The target is the damage-inducible protein DinB from Thalassospira.

Target sequence: MNAAYFQMLARYNQWANNHVLAACQTLEQVDLDAPREAFFPSITKTLNHLLVADTLWVARLRGEVLNRALDDVPWPLFEDYKAARLACDQDLIALVDGLSDADLSKTIAYKTVAGTPYETSCHIILGHVFNHQTHHRGQVHSQLMSAGCPSLEIDLIYYALAQGYLK

Starting nanobody, numbered sequentially along the chain: EVQLVESGGGLVQAGGSLRLSCVASGILKNRIIMAWYRQPPGNERDWVATILNDKTRSADSVKGRFTVSRDNAKNTLYLQMNSLEPEDTATYYCWDTWSDIWGQGTLVTVSS

The two are predicted to dock like this:
């Protein structure tokens, strides 16, 4: 995998998150917070987990330490979450755009929240970030449908169509 | 190429009404979610209203005064703005999630 592929994934991630955020915008806060039979108990908690995880990985890629629990809900109100999600997606694009193919093979040293040290290659971290986003975004999509939203067409292939790569 | 063109802005006295239009052209299929945003002078863009199929929601600051709707036959998104206040003065933009493009904006000025 090369830098150009991760640049595309970062932009797809932003595009897909914009769709999810716009759908969430049509719901009241009480619906976003409503308990649901799902892996995370609400849309709000699923969204917060995604962004908390992303902020931790961005910090690690930059050699920074960020102390935040994985189950924290730092953005309990949707408008605060939306602003933070949009900012993080721009930050991910900028971070990835600054990487060369050589940078992708370099190892990043970090510690887990529990303090366990790891060294992991940059491309594995990026692969995890976008895979983790897709995994939980699918859960949010299901919760949105349970909340009465129509299905969203946010698969990667639809991004390719929207960008004019497919005929 | 999708293009969005807003119109209907202008100068209006407080208490008045305007109807904004956003005409879309180009690839128009699967336009599930569209929104109105506004940018007051010297400020950032603020969300105004979103339409998802037939489901609509407006920001609390305009709730009950502004209504978003669309006419799929005309590929047009509307914002009906009633009981306008000077604080509604802004450039109004429409946004299409599918293409992720914005219109050029239409200026609304509400005088006291």
């Amino acid at each position: 995998m090369n830098a150009a592929y991760f640049q595309m994934l970062a932009r797809y991630n932003q595009w897909a998150n914009n769709h999810v955020l716009a759908a969430c915008q049509t719901l009241e806060q009480v619906d976003l917070d409503a308990p649901r039979e799902a892996f995370f108990p609400s849309i709000t908690k699923t969204l917060n987990h995604l962004l908390v995880a992303d902020t931790l990985w961005v910090a690690r890629l930059r050699g920074e330490v960020l102390n935040r629990a994985l189950d924290d809900v730092p953005w309990p109100l949707f408008e605060d979450y939306k602003a933070a999600r949009l900012a993080c997606d721009q930050d991910l694009i900028a971070l990835v755009d600054g990487l060369s193919d050589a940078d992708l093979s370099k190892t990043i040293a970090y510690k887990t929240v529990a303090g366990t040290p790891y060294e992991t290659s940059c491309h594995i971290i990026l692969g995890h970030v976008f895979n983790h986003q897709t995994h939980h975004r699918g859960q949010v999509h299901s919760q949105l449908m349970s909340a009465g939203c129509p299905s969203l067409e946010i698969d990667l292939i639809y991004y390719a169509l929207a960008q004019g790569y497919l005929k | 190429e999708v293009q969005l063109v807003e119109s209907g802005g202008g100068l209006v006295q407080a208490g008045g009404s305007l109807r904004l239009s956003c005409v879309a052209s180009g690839i128009l299929k699967n336009r599930i979610i569209m929104a109105w945003y506004r940018q007051p002078p010297g400020n950032e863009r603020d969300w105004v209203a979103t339409i998802l199929n037939d489901k609509t929601r407006s920001a609390d600051s305009v709730k009950g005064r502004f209504t978003v709707s669309r006419d799929n036959a005309k590929n047009t998104l509307y914002l009906q703005m009633n009981s306008l206040e000077p604080e509604d003065t802004a450039t109004y933009y429409c946004w299409d999630t599918w293409s992720d493009i914005w219109g050029q904006g239409t200026l609304v000025t509400v005088s006291s």

All structures and effects of mutations here are inferred from computational predictions, not measured.

## Round 1: Ile32 and Asp100

With I32K/D100W, predicted affinity falls sharply. The binder's Ile32, in CDR1, only grazes target Ser151, and its Asp100, in CDR3, only grazes target Trp15 and Asn18. Added charge or bulk may be hard to accommodate at these margins, but the variant has no reliable modelled pose to show how.

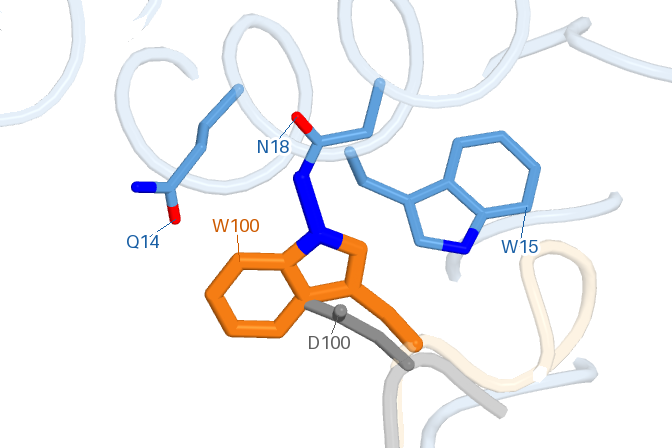
D100W beside target Gln14, Trp15 and Asn18, with the old side chain gray, the new one orange and target residues blue. These views use one predicted model apiece and draw its polar contacts as dashes; the text counts only contacts that most of the models share.

## Round 2: Asn30, Lys55 and Trp98

N30H/K55F/W98F is a much poorer predicted binder. In the starting nanobody, Asn30 hydrogen-bonds to target Glu153, Lys55 rests against target Thr26, and Trp98 lies against target Tyr158, Leu161 and Ala162 while making a backbone hydrogen bond to Trp15. All three loops change together and the complex becomes uncertain, so no single mutation can be blamed.

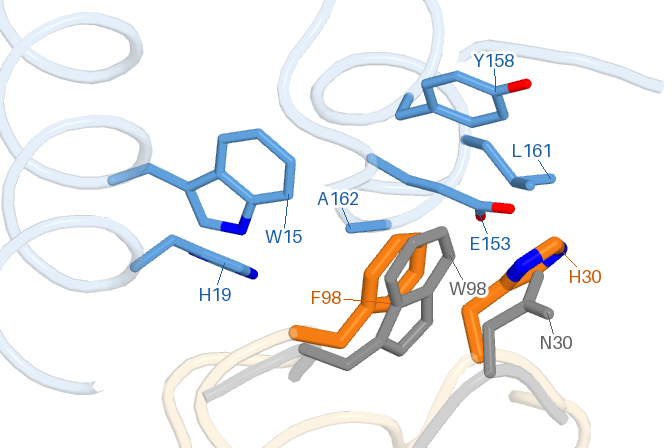
W98F and N30H among target Trp15, Glu153, Tyr158, Leu161 and Ala162.

## Round 3: Ile32, Arg57 and Thr97

I32L/R57K/T97D is predicted to weaken binding greatly, leaving no dependable pose. The binder's Arg57, in CDR2, hydrogen-bonds to the backbone of target Gln25 and Leu27 and forms a salt bridge with Glu28. Lysine keeps the charge but lacks arginine's broad hydrogen-bonding head. T97D also puts a charge against target His19, and either mutation could contribute.

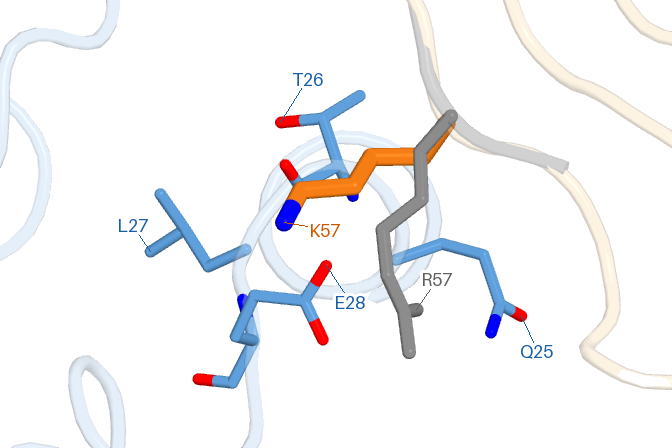
R57K, laid onto the earlier design's pose, with target Gln25 through Glu28.

## Round 4: Ile32 and Lys55

I32V/K55T is expected to be a far weaker binder. Both side chains shorten, one near target Ser151 and the other against target Thr26. These modest contacts do not explain why the nanobody can no longer be placed with confidence.

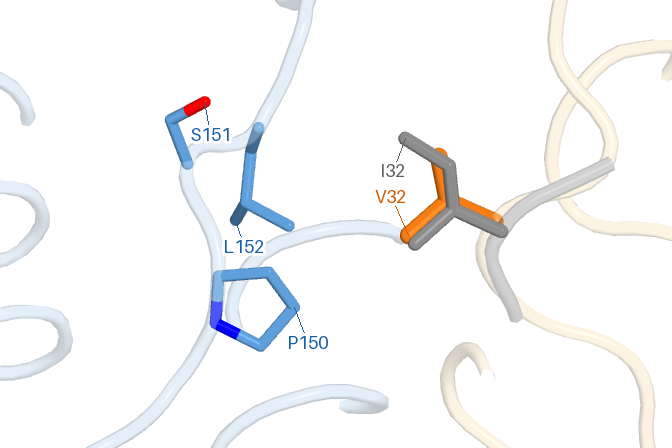
I32V near target Pro150, Ser151 and Leu152.

## Round 5: Ile33

Predicted affinity falls with I33V. The binder's Ile33, in CDR1, covers Ala22 and Ala23 on a target helix, whereas valine reaches only Ala22. Alanines project very little, so the longer side chain probably fills this space better.

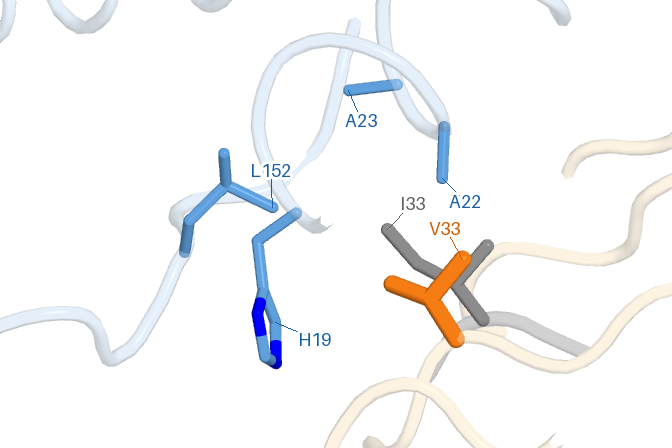
I33V with target His19, Ala22, Ala23 and Leu152.

## Round 6: Ile32 and Thr97

I32A/T97Q is predicted to destabilize the complex severely. Alanine removes most of a peripheral CDR1 side chain, while glutamine puts a longer polar group where the binder's compact Thr97 meets target His19. No convincing arrangement emerges, and the two effects cannot be separated.

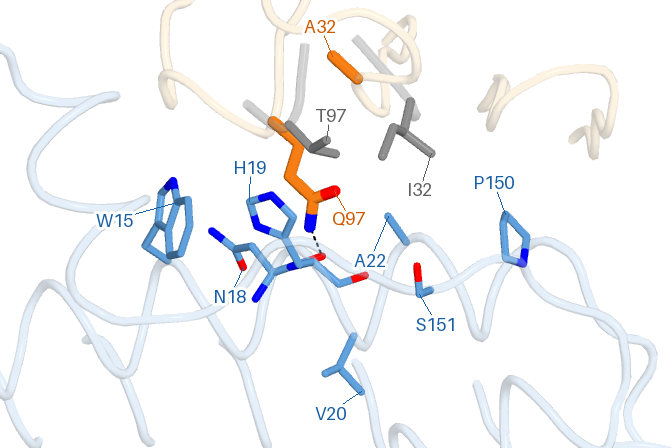
T97Q and I32A with target residues including Asn18, His19, Pro150 and Ser151.

## Round 7: Ile32, Thr50 and Thr97

I32L/T50R/T97I makes a much poorer predicted binder, again without a trustworthy pose. The binder's Thr50 sits against target Thr26, where a long, charged arginine might crowd the interface. That is only a guess, since the side chains facing target Ser151 and His19 change too.

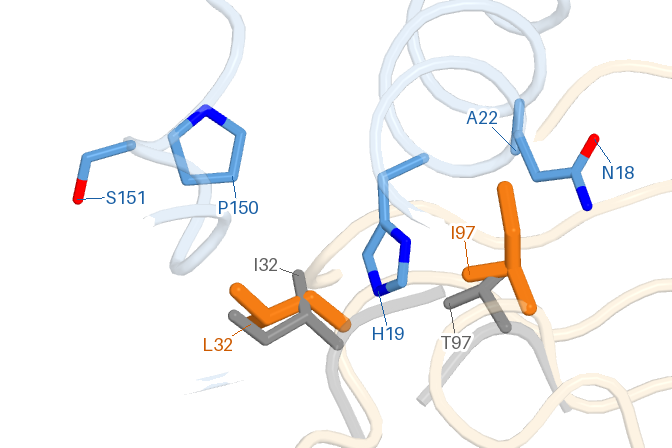
T97I and I32L, superposed on the earlier design's pose, near target Asn18, His19, Pro150 and Ser151.

## Round 8: Leu52, Thr97 and Asp100

Under L52G/T97W/D100L, predicted affinity falls steeply. Glycine deletes the CDR2 side chain that touches target Ala23, Thr26, Cys149 and Pro150, while CDR3 gains hydrophobic bulk near target Trp15, Asn18 and His19. A looser loop or crowding could be responsible, but the modelled complex is too uncertain to tell.

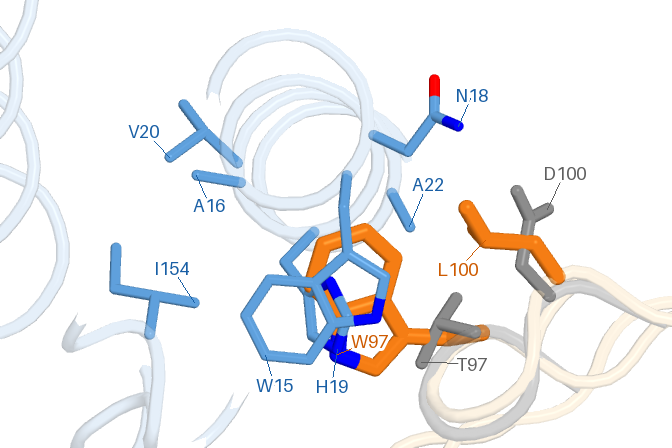
T97W and D100L, placed on the earlier design's pose, around target Trp15, Asn18 and His19.

## Round 9: Arg57

R57M alone is predicted to weaken binding drastically, and the nanobody's placement becomes unreliable. Methionine is long but uncharged, so it can reproduce neither the salt bridge to target Glu28 nor the hydrogen bonds to the nearby backbone. The starting design seems to depend on this polar anchor.

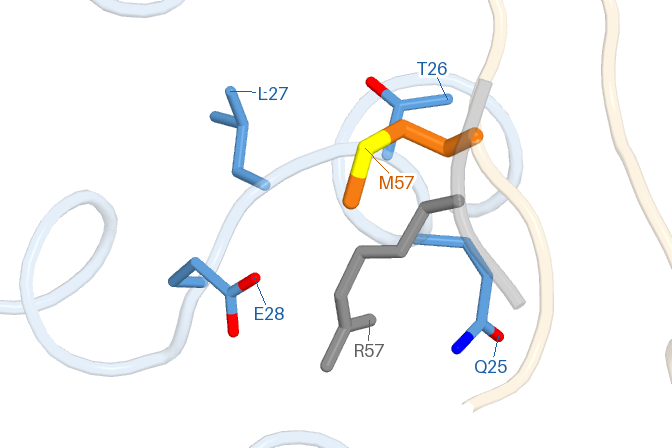
R57M facing target Gln25, Thr26, Leu27 and Glu28.

## Round 10: Thr50, Leu52 and Arg57

T50Y/L52F/R57D is expected to be a much weaker binder, so the starting sequence remains the working design. Two aromatic rings arrive near target Thr26, and an acid replaces the partner of target Glu28. Crowding and charge repulsion are both plausible, though there is no credible pose to check.

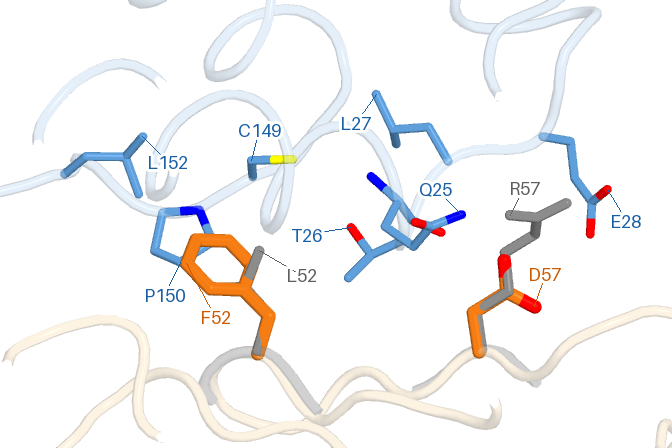
L52F and R57D, overlaid on the earlier design's pose, with target Thr26, Glu28, Cys149 and Pro150.

## Round 11: Leu52

With L52N, predicted affinity rises, and this becomes the working design. Asn52 keeps the leucine's contact with target Pro150 but gives up Ala23, Thr26 and Cys149. Elsewhere, the binder's Arg31 gains a hydrogen bond to target Ser151 and a salt bridge to Glu153, and its Lys55 reaches target Cys149. The smaller, polar residue may let the neighboring loops settle more favorably.

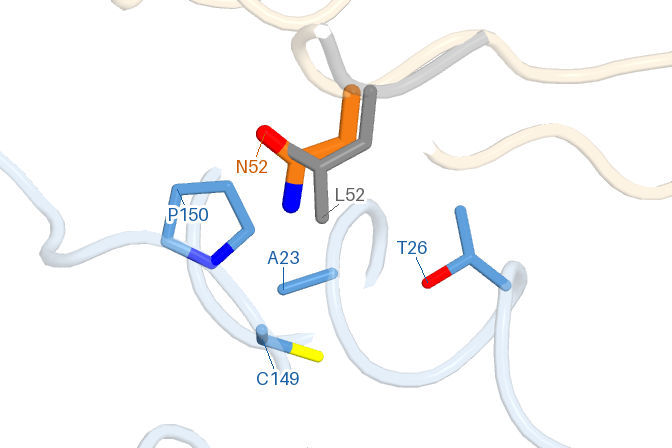
L52N among target Ala23, Thr26, Cys149 and Pro150.

## Round 12: Lys29 and Lys55

K29Y/K55R is predicted to strengthen binding, and both mutations are carried forward. The binder's Arg55 stays against target Thr26 and trades the Cys149 contact for hydrogen bonds to the backbone of Ala147 and Gly148. Arginine suits exposed carbonyls where a helix ends, which may explain the gain. In CDR1, Lys29 only brushes target Leu161 and Tyr29 has no consistent partner in this model, but neither mutation is tested alone.

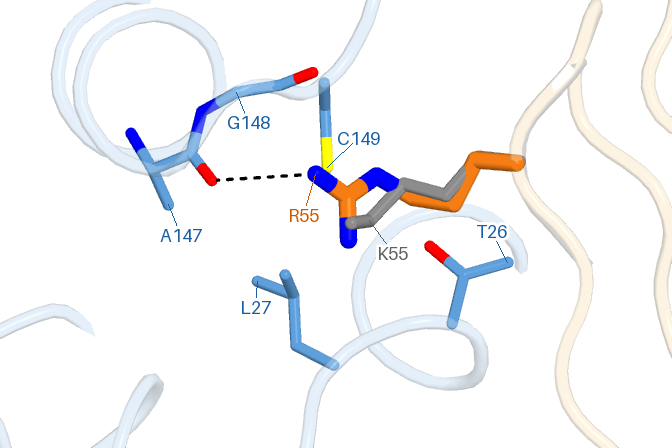
K55R beside target Thr26, Ala147, Gly148 and Cys149.

## Round 13: Thr97, Trp98 and Ser99

T97V/W98F/S99Y is a better predicted binder and becomes the working design. Going into this round, the binder's Thr97 has hydrogen bonds to target Trp15 and His19; Val97 loses them but nestles against Asn18 and His19. Phe98 preserves the tryptophan's contacts with target Trp15, Tyr158, Leu161 and Ala162, including the backbone hydrogen bond. Tyr99 reaches target Ala162, where serine had no steady contact.

Better coverage of this largely hydrophobic patch may outweigh the losses elsewhere: the binder's Arg31 drops its salt bridge to target Glu153, and its Ile33 and Trp95 part from target Ala23 and Ala22, respectively. The credit belongs to the three mutations together.

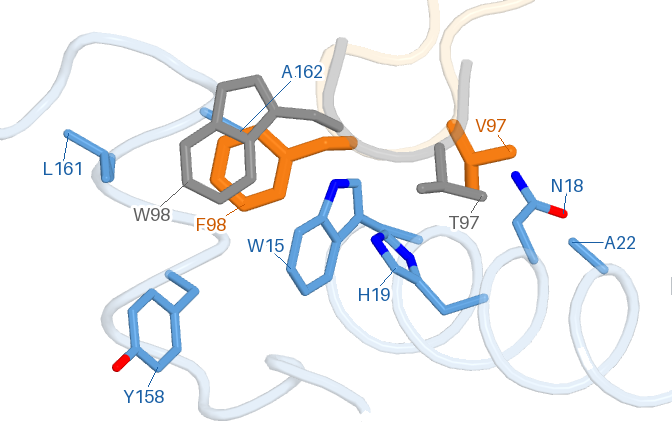
W98F and T97V with target Trp15, Asn18, His19, Tyr158, Leu161 and Ala162.

## Round 14: Arg57 revisited

R57G leaves predicted affinity about unchanged and is not kept. Glycine gives up the salt bridge to target Glu28 and the hydrogen bond to Gln25. Meanwhile, the binder's Thr50 picks up target Ala22, and its Arg55 shifts a hydrogen bond from the backbone of target Gly148 to that of Thr26. Compared with R57M in round 9, this suggests that the remodelled interface relies less on Arg57, or that glycine is easier to accommodate than methionine.

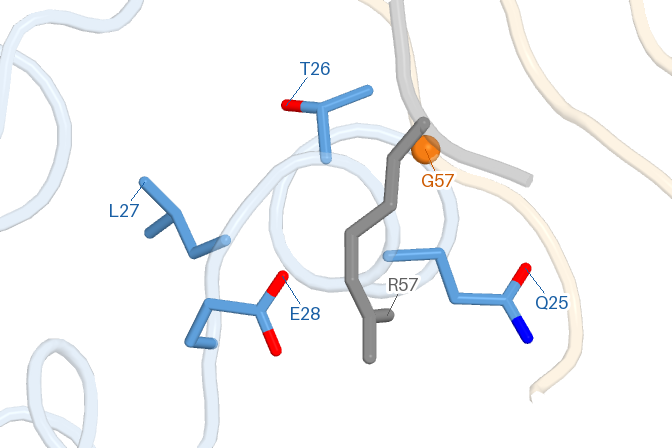
R57G opposite target Gln25 through Glu28.

## Round 15: Trp95

W95K is predicted to destabilize the complex badly, with no well-defined pose remaining. The binder's Trp95, at the base of CDR3, leans on target Asn18. That contact alone hardly explains so large an effect; the ring may also support the loop in a way flexible, charged lysine cannot.

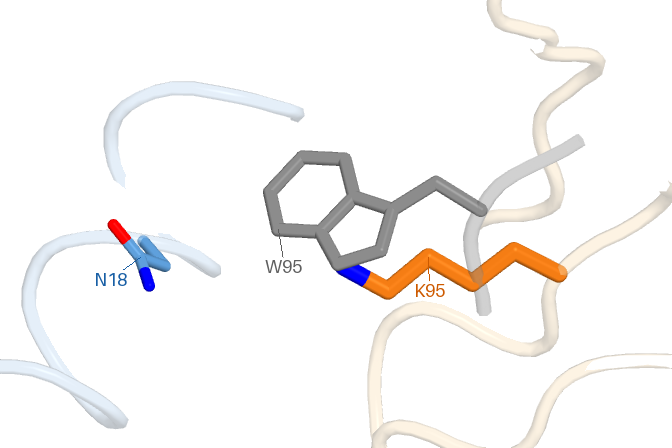
W95K next to target Asn18.

## Round 16: Tyr29, Arg57 and Tyr99

Y29S/R57K/Y99I is expected to be a weaker binder and is set aside. In the working design, Tyr29 now hydrogen-bonds to target Glu153 and touches Tyr158, and serine does neither. Lys57 retains the salt bridge to target Glu28, and Ile99 still meets target Ala162.

The binder's Ile33 regains target Ala23, but its Arg55, Lys63 and Phe98 lose their links to target Gly148, Glu28 and Leu161, respectively. The cost may therefore be spread across the interface.

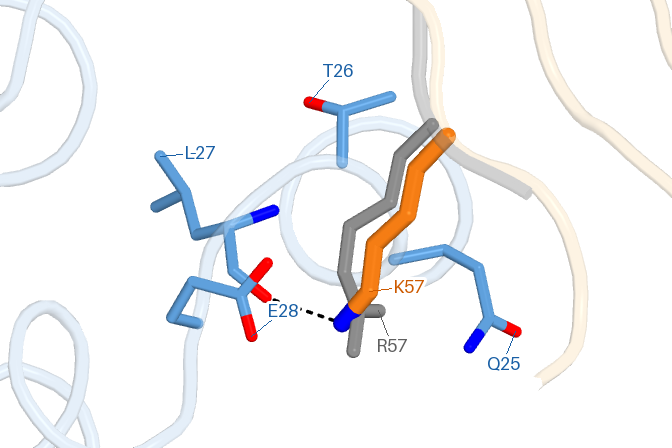
R57K alongside target Gln25, Thr26, Leu27 and Glu28.

## Round 17: Ile32 and Asn53

With I32L/N53G, predicted affinity holds roughly steady, and the working design stays. Leu32 just grazes target Ser151, while Gly53 loses most of the asparagine's contact with target Pro150. The binder's Arg55 again moves its hydrogen bond from target Gly148 to Thr26 and also touches Cys149, perhaps compensating.

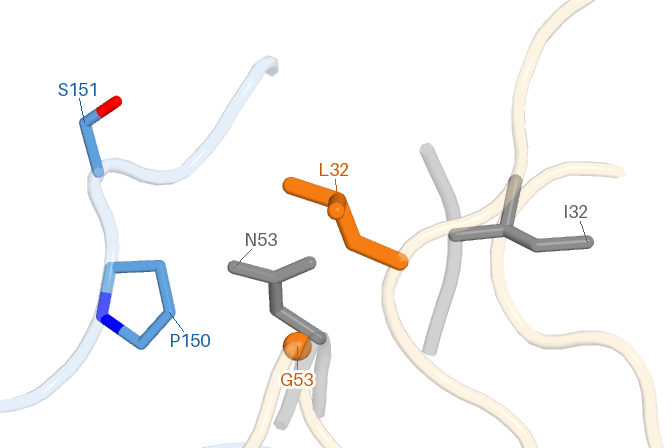
N53G and I32L near target Pro150 and Ser151.

## What the predictions favor

The best design is the one from round 13, carrying K29Y/L52N/K55R/T97V/W98F/S99Y. It is a far better predicted binder than the start, with a confidently modelled interface.

Final sequence: EVQLVESGGGLVQAGGSLRLSCVASGILYNRIIMAWYRQPPGNERDWVATINNDRTRSADSVKGRFTVSRDNAKNTLYLQMNSLEPEDTATYYCWDVFYDIWGQGTLVTVSS

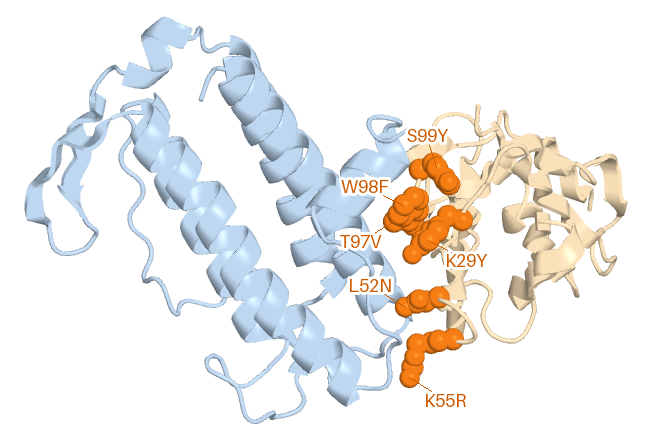
The whole final complex, with the target pale blue, the binder pale orange and side chains that differ from the start as orange spheres.

The predictions favor a hydrophobic, aromatic CDR3 against the target's helices: Trp95 and compact Val97 at target Asn18 and His19, with Phe98 and Tyr99 over the patch formed by target Trp15, Tyr158, Leu161 and Ala162. In CDR1, they prefer isoleucine to valine at position 33, facing target Ala22, and Tyr29 offers both a ring and a hydrogen bond to target Glu153.

CDR2 fares best with polar side chains: small Asn52 beside target Pro150, Arg55 donating hydrogen bonds to the target backbone, and Arg57 opposite target Glu28, although glycine is tolerated at 57 in the final design. The framework's Tyr37, Trp47 and Lys63 contact target Lys82, Gln25 and Glu28, respectively, but are never varied.

The clearest mutations to avoid are W95K, I33V and, at least in the starting design, R57M. Bulky residues at binder position 50 are suspect, but appear only in combinations. Such evidence needs care, since W98F occurs both in a much poorer predicted binder and in the best one.